# Mutating a minibinder against an AB hydrolase-1 domain-containing protein

The target was an AB hydrolase-1 domain-containing protein from leotiomyceta, possibly a single domain of it, and the binder was a 64-residue miniprotein.

Target sequence: MATLQTVQTQFASVDGVNVAYRRFGKQNTFPLLYVNHLRGSIDVLDPLLFNIIAKIREVILYDSFGIGHSEGAVPDSTIAMASIATKLLAAVGVSKVDVIGFSMGGRVAQILAWDYPQLVHNPPLETA

Starting binder sequence: MSFREKGEEIFKKRKGGLEPSPAVKDAYRFFMLVVKSHEETKDLTIEELEEVAKRLLKMVKESQ

Predicted structure:
Amino acid sequence: MATLQTVQTQFASVDGVNVAYRRFGKQNTFPLLYVNHLRGSIDVLDPLLFNIIAKIREVILYDSFGIGHSEGAVPDSTIAMASIATKLLAAVGVSKVDVIGFSMGGRVAQILAWDYPQLVHNPPLETA
Amino acid sequence: MSFREKGEEIFKKRKGGLEPSPAVKDAYRFFMLVVKSHEETKDLTIEELEEVAKRLLKMVKESQ
């Protein structure tokens, strides 16, 4: 069974920028897209957490532009970060996800849910 | 006690009316997606679910 530590890093081209991602876990629902915080990379994620989750969900983890093993430069806005996520999902053949993130990643997840509702299975995060 | 009620206990804030931070709300929602997936497959133990909750809360603290 693949784990965060054993799964190979794959690459997809997004607007001509090479984006690193890992995809593993049980394929029985929509994949779970995790959106990391601004300076976070796949390499600093908690393996035990994601390996447990992978027993019941397929998980997609990625390094956004300018982070970790991805090329390019860090985008100027969370709107741009969300656009990159949509293009990554398209490049890897995924049309619908549950999306989750924390801090900046939570903001990007909200934008995905609000602006790309056809892509997001879970409901938008509502903040007052 | 349901897994949803367990999640509430684990993610509960202090008595006295403090609202959870946005990051805590994110962690709770993530945990509930995991619980929903577990209900469909039943492939996790209660200990694994508790570990997920604890590690999600740790990520919240580190994101502050």

The site was largely hydrophobic, combining the target's helical residues L48, L49, I52, I53 and I56 with its strand residues L32, Y34, I100 and F102. The binder's helix 2 presented F30, L33 and V34, helix 3 presented V52, L56, M59 and V60, and the loop between them supplied L44. Binder D43, E48 and R55 formed salt bridges with target K26, K55 and D46, respectively.

All structures and outcomes here were predicted by a model, and experiments might disagree. Each variant was compared with its parent, the best design up to that point.

## 1. R29P and F30L

This variant came out behind the starting design in the prediction. In helix 2, R29 had rested against target L125, whereas P29 only grazed E126. F30 had reached target L32, Y34, I53, I100 and F102, of which the smaller leucine kept just F102. Both lost hydrophobic coverage and proline's tendency to disrupt helices could have contributed.

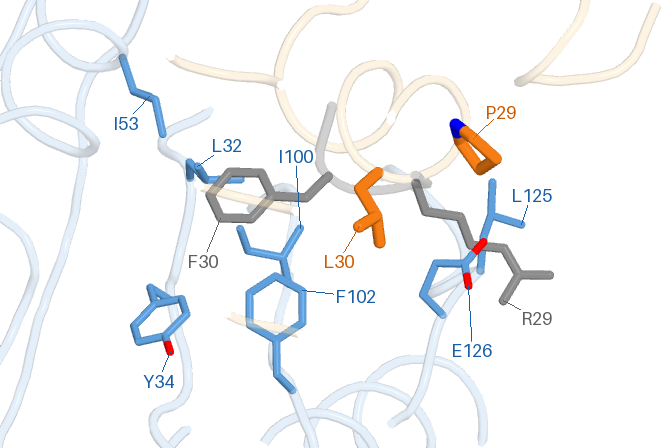
R29P and F30L near target Y34, I100, F102, L125 and E126, with old side chains in gray, new ones in orange and target residues in blue. Only one of the repeated predictions is pictured each time, with dashes for its possible hydrogen bonds; the text goes by what most predictions agree on, which may be fewer bonds.

## 2. E40M and L44F

Together, these mutations were predicted to be strongly deleterious. Position 40, in helix 2, was peripheral with either side chain. The loop residue L44 had fitted against target I52, K55 and I56, and phenylalanine lost the K55 contact. A rigid ring may have suited this spot poorly, although so small a contact change hardly explained the size of the setback.

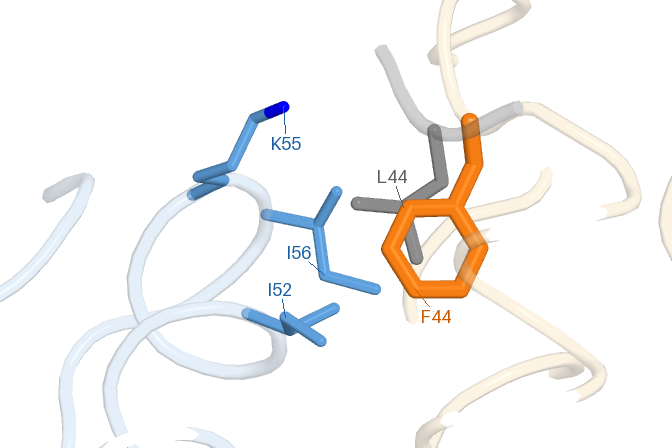
L44F beside target I52, K55 and I56.

## 3. H38N and L56N

The prediction put this pair far behind the parent. H38 in helix 2 had only brushed target I56, while L56 in helix 3 had lain against target L49. The variant could not be placed reliably, so its contacts were unknown. Putting a polar amide into the hydrophobic face at position 56 seemed the likelier cause.

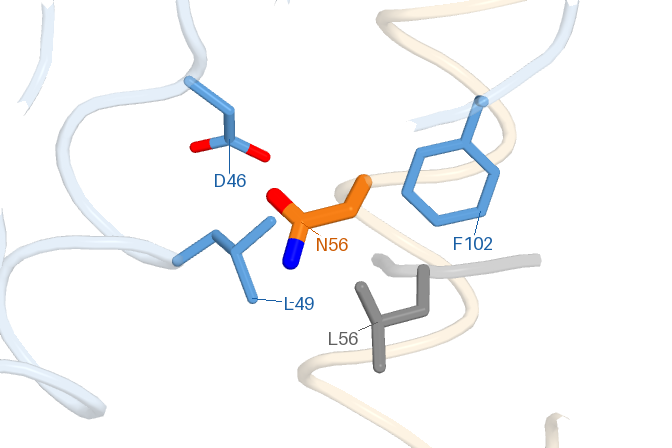
L56N near target D46, L49 and F102, with the variant superimposed on the parent's pose.

## 4. F30Y and V34W

These helix 2 mutations were predicted to be neutral as a pair and were not kept. Y30 retained target I100 and F102 and hydrogen-bonded to the G101 backbone, but gave up L32, Y34 and I53. V34 had met only target I53; tryptophan also reached I52, I56 and R57 and hydrogen-bonded to the I53 backbone. Gains and losses may have cancelled, a reminder that new contacts alone need not improve a design.

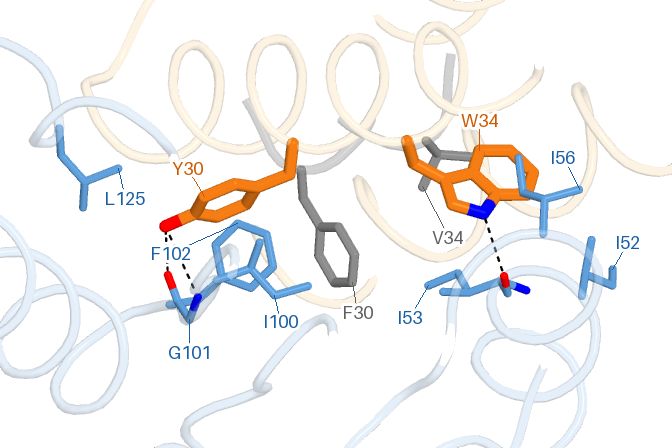
F30Y and V34W among target I52, I53, I56, I100, G101 and F102.

## 5. F30L and D43S

This variant came out level in the prediction, leaving the parent in place. The binder settled differently, with L30 covering only target I100 and F102, and the loop's S43 lacking aspartate's salt bridge to target K26. Binder R4 gained a salt bridge to target E126. Tolerance of F30L here pointed toward proline as the trouble in variant 1, though neither variant isolated it.

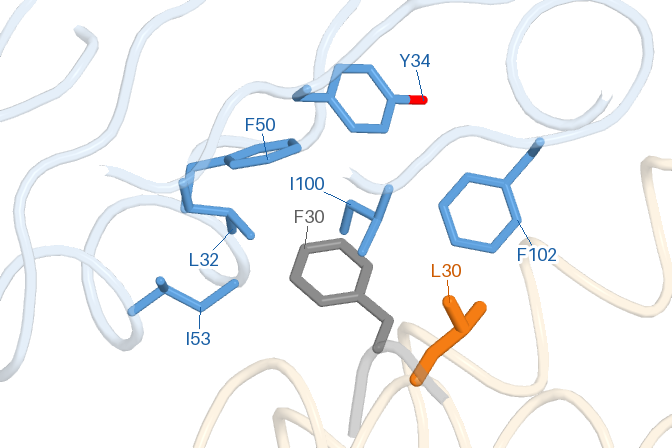
F30L with target L32, Y34, F50, I53, I100 and F102.

## 6. L56P

On its own, L56P was predicted to be highly deleterious. Leucine had contacted target L49, and with proline no trustworthy binding arrangement emerged. Proline lacks the backbone NH needed for helical hydrogen bonding, so it may have distorted helix 3. Along with variant 3, this suggested that position 56 needed a hydrophobic residue comfortable in a helix.

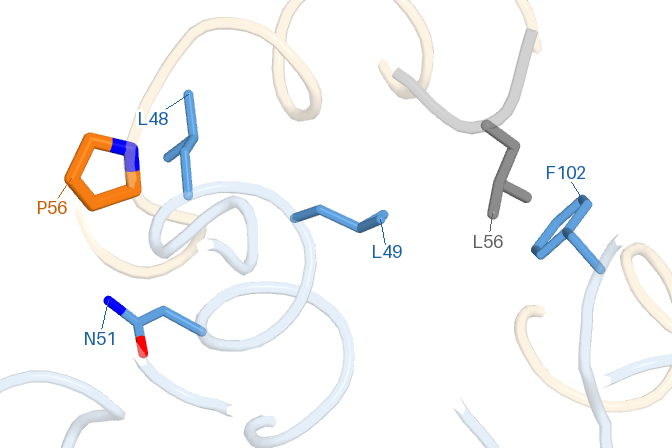
L56P near target L48, L49, N51 and F102, with the variant overlaid on the parent's pose.

## 7. E40D and R55F

The pair fell behind the parent in the prediction. R55 in helix 3 had lain along target L48 and L49 while forming a salt bridge with D46; phenylalanine retained only L49. Position 40 went from skimming target T29 to contacting I56. Arginine probably suited this edge because its hydrocarbon stem can cover leucines while its charged tip meets an acid.

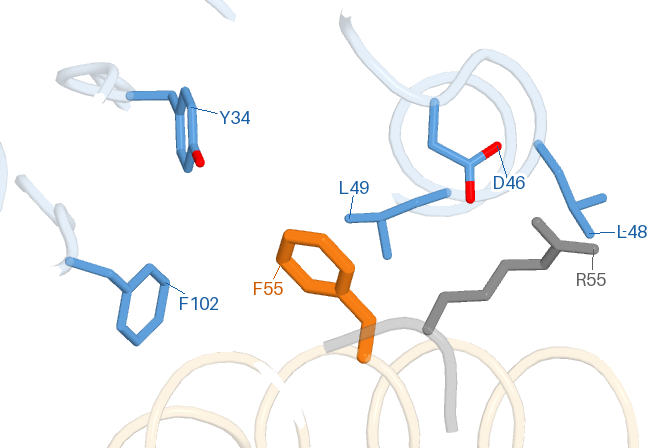
R55F near target D46, L48 and L49.

## 8. R29N and L33N

This combination was predicted to be beneficial and became the parent. In helix 2, N29 preserved arginine's contact with target L125. L33 had leaned on target D98 and I100, while N33 kept I100 and hydrogen-bonded to R57. Binder D26 also gained a hydrogen bond to the target's S103 backbone. An amide may suit the charged rim of the site better than leucine, but the two mutations' effects could not be separated.

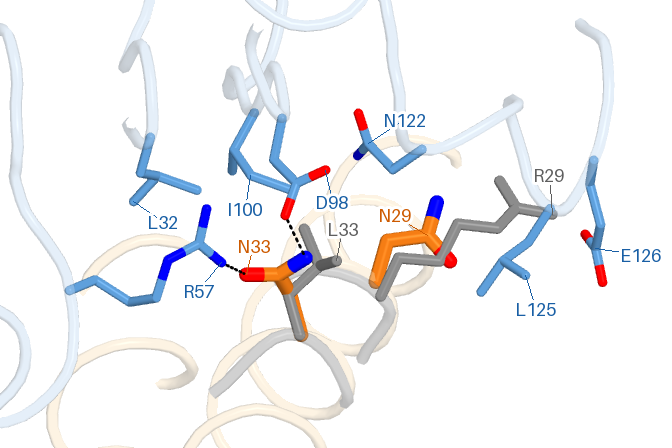
R29N and L33N amid target R57, D98, I100, L125 and E126.

## 9. A23L

A23L came out ahead in the prediction and was carried forward with N29 and N33. Alanine in helix 2 had scarcely reached target F102, whereas leucine settled against both F102 and S103. As the only mutation, it could take the credit. The longer side chain presumably covered surface that a methyl group had left exposed.

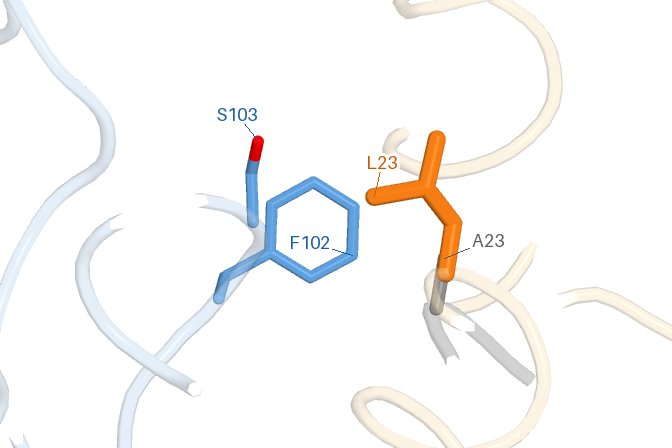
A23L beside target F102 and S103.

## 10. L23Y and V52T

A strongly deleterious effect was predicted for this pair. Y23 lost leucine's hold on target F102 and S103, and T52 in helix 3 only skimmed target L49 and I52, where valine had sat snugly. Tyrosine may have been too bulky, and threonine, although shaped like valine, brought a hydroxyl to a nonpolar patch. Either could have been responsible.

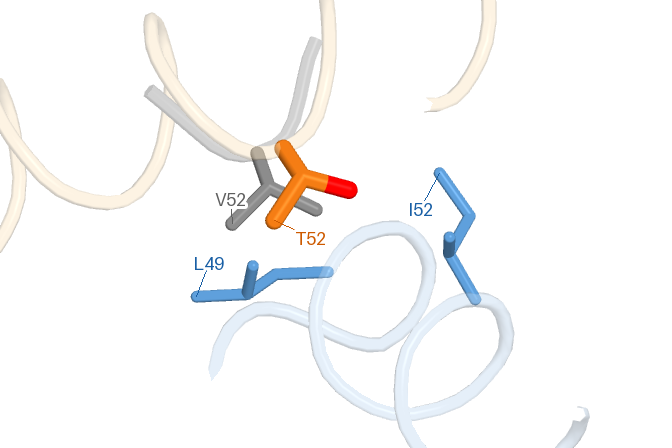
V52T next to target L49 and I52.

## 11. H38E and S63A

In the prediction, this variant trailed the parent. E38 lost histidine's faint contact with target I56, and position 63, in helix 3, stayed at the fringe of target F102. Elsewhere, binder N33 lost side-chain hydrogen bonds to target R57 and D98, although its backbone now bonded to R57 and binder K36 paired with D98. This polar rearrangement may have mattered, since the mutated residues' own contacts explained little.

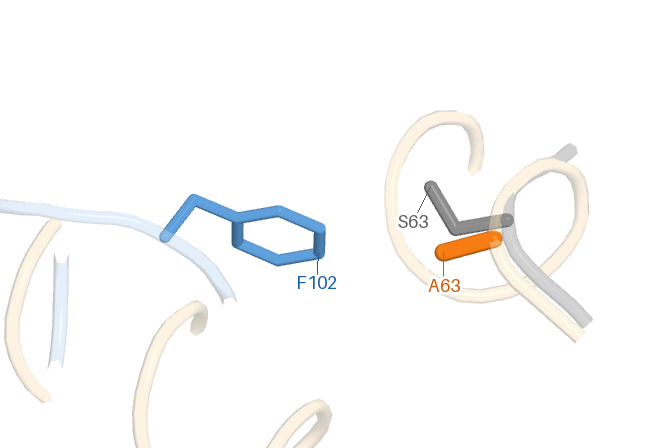
S63A beside target F102.

## 12. L23P

Proline at position 23 was predicted to be severely deleterious. The leucine contacts with target F102 and S103 vanished, the binder moved, and its D26 lost the hydrogen bond to the S103 backbone. Alanine, tyrosine and proline had now all failed to match leucine's contacts, suggesting a need for the appropriate reach and shape.

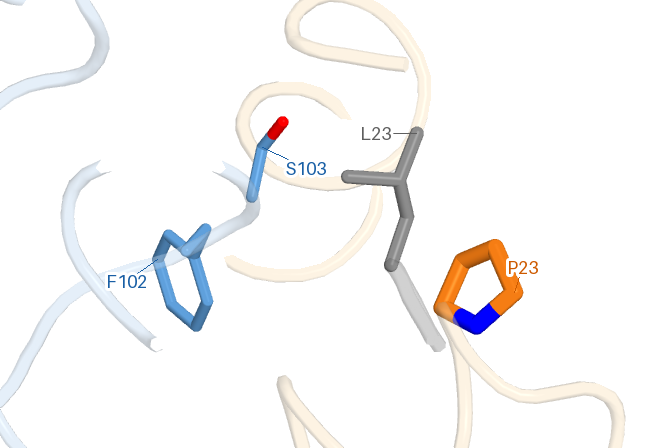
L23P with target F102 and S103.

## 13. V52A

This single mutation landed far behind the parent in the prediction. Alanine kept valine's contact with target I52 but lost L49. The binder also repositioned, taking its distant L23 off target F102 and S103. Valine's branched, nonpolar side chain therefore seemed to help seat the whole binder, a reading consistent with the threonine in variant 10.

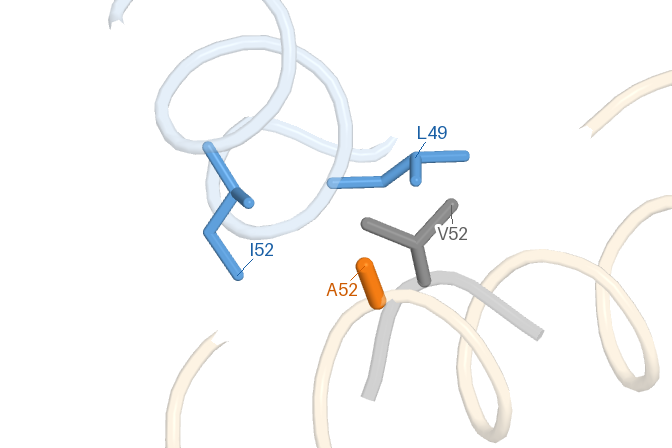
V52A beside target L49 and I52.

## 14. S2T and Y28F

Although chemically conservative, these mutations were predicted to be strongly deleterious. Position 2, in the binder's N-terminal loop, had no lasting contact with the target before or after. In helix 2, F28 lost only tyrosine's glancing contact with target E126. The contacts did not account for this outcome.

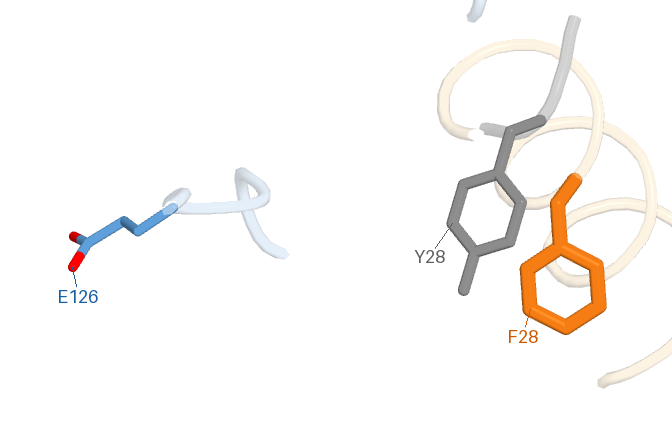
Y28F and target E126.

## 15. F30M and D43G

The prediction placed this variant ahead, and both mutations joined the parent. F30 had by now been contacting target Y34, F50, I53 and I100; methionine covered Y34, I100 and F102. In the loop, G43 gave up the salt bridge to target K26 and lightly brushed K55 and I56. Binder E48 gained packing against target K55, as did binder S63 against F102. Flexible methionine may have followed the strand surface better, or glycine may have relaxed the loop, but neither was tested alone.

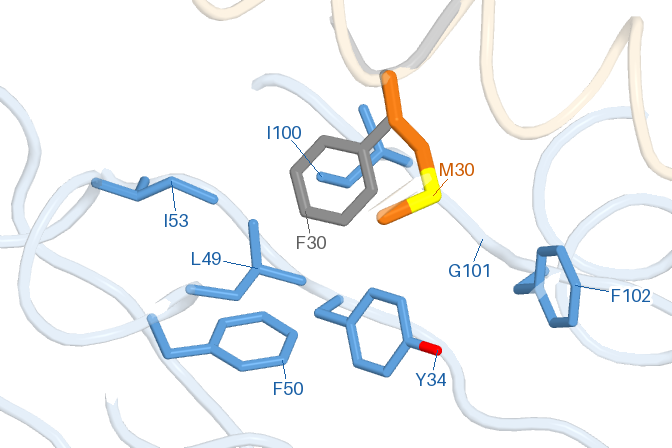
F30M among target Y34, F50, I53, I100 and F102.

## 16. P20E and Y28F

This pair was predicted to be neutral and was not retained. Loop position 20 made no persistent target contact with either residue, and position 28 gained only a marginal one with target E126. Y28F was thus tolerable in this setting, which cautioned against blaming it alone for variant 14.

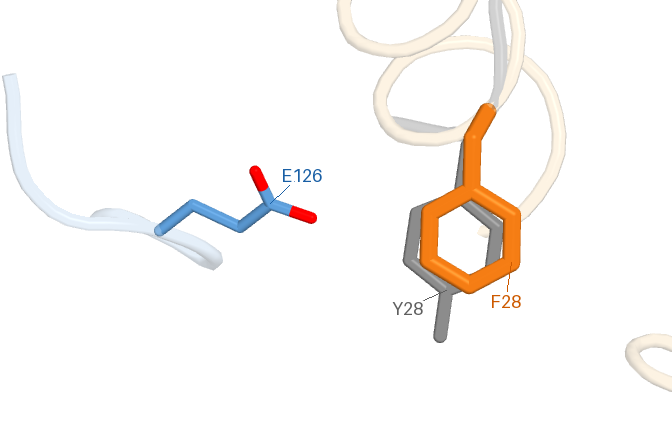
Y28F shown with target E126.

## 17. K25E

Reversing this charge left the prediction essentially unchanged, and the parent stayed. Lysine in helix 2 had hovered near target E126, T127 and A128, while glutamate rested against A128. Charge at this loosely engaged position apparently mattered little.

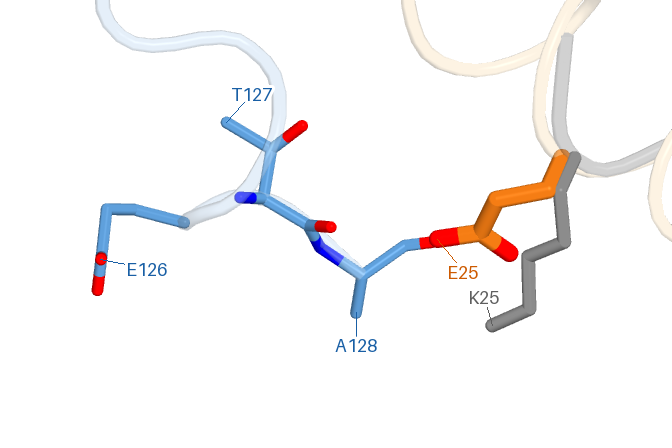
K25E near target E126, T127 and A128.

## 18. N29L and L44Q

These mutations came out far behind in the prediction. L29 still met target L125 but lacked asparagine's hydrogen bond to the E126 backbone. Q44 lost leucine's contacts with target I52, K55 and I56. Removing the loop's hydrophobic anchor was a plausible cause, in keeping with variant 2, though the missing hydrogen bond may also have counted.

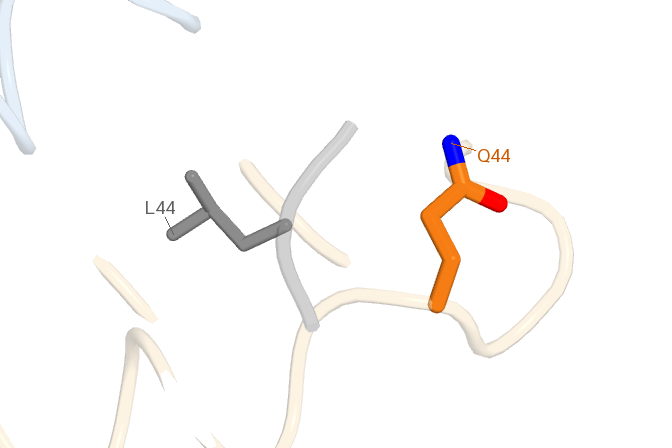
L44Q with the parent superimposed on the variant's pose and no target residue near enough to draw.

## The resulting design and what the target favored

The best design was variant 15, carrying A23L, R29N, F30M, L33N and D43G. It came out far ahead of the starting binder in the prediction, and its interface was modelled with confidence.

Final binder sequence: MSFREKGEEIFKKRKGGLEPSPLVKDAYNMFMNVVKSHEETKGLTIEELEEVAKRLLKMVKESQ

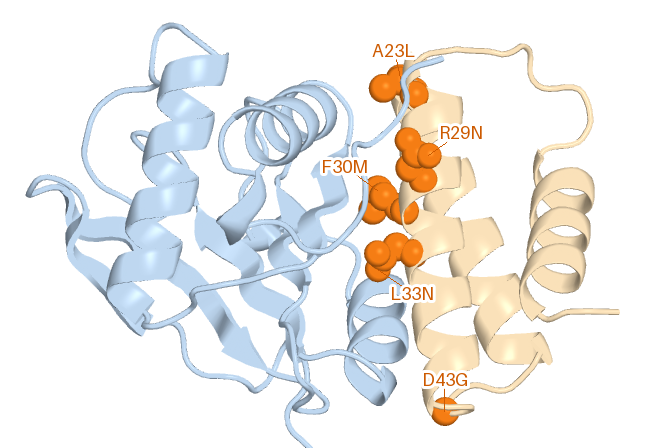
The whole final complex, with the target in pale blue, the binder in pale orange and side chains that differ from the start as orange spheres.

The predictions favored a binder face built from medium-sized, nonpolar side chains. On helix 2, that meant L23 against target F102 and S103, M30 across Y34, I100 and F102, and V34 against I53, with position 30 accepting some variety. Binder L44, V52 and L56 covered the target's helical patch around L49, I52 and I56, while binder M59 and V60 met F102.

Around this core, the predictions favored polar residues with partners to match. Binder D26 engaged target R107 and the S103 backbone, binder N29 bonded to the E126 backbone, and binder S37 to R57, while the small amide of N33 lay against target I100. Binder E48 and R55 kept their salt bridges to target K55 and D46, whereas the bridge from position 43 appeared dispensable.

The clearest things to avoid, judged by single mutations, were proline at binder positions 23 and 56 and shrinking V52 to alanine. With less certainty, the paired mutations argued against proline at 29, polar residues at 44, 52 or 56, and aromatic rings at 23, 44 or 55.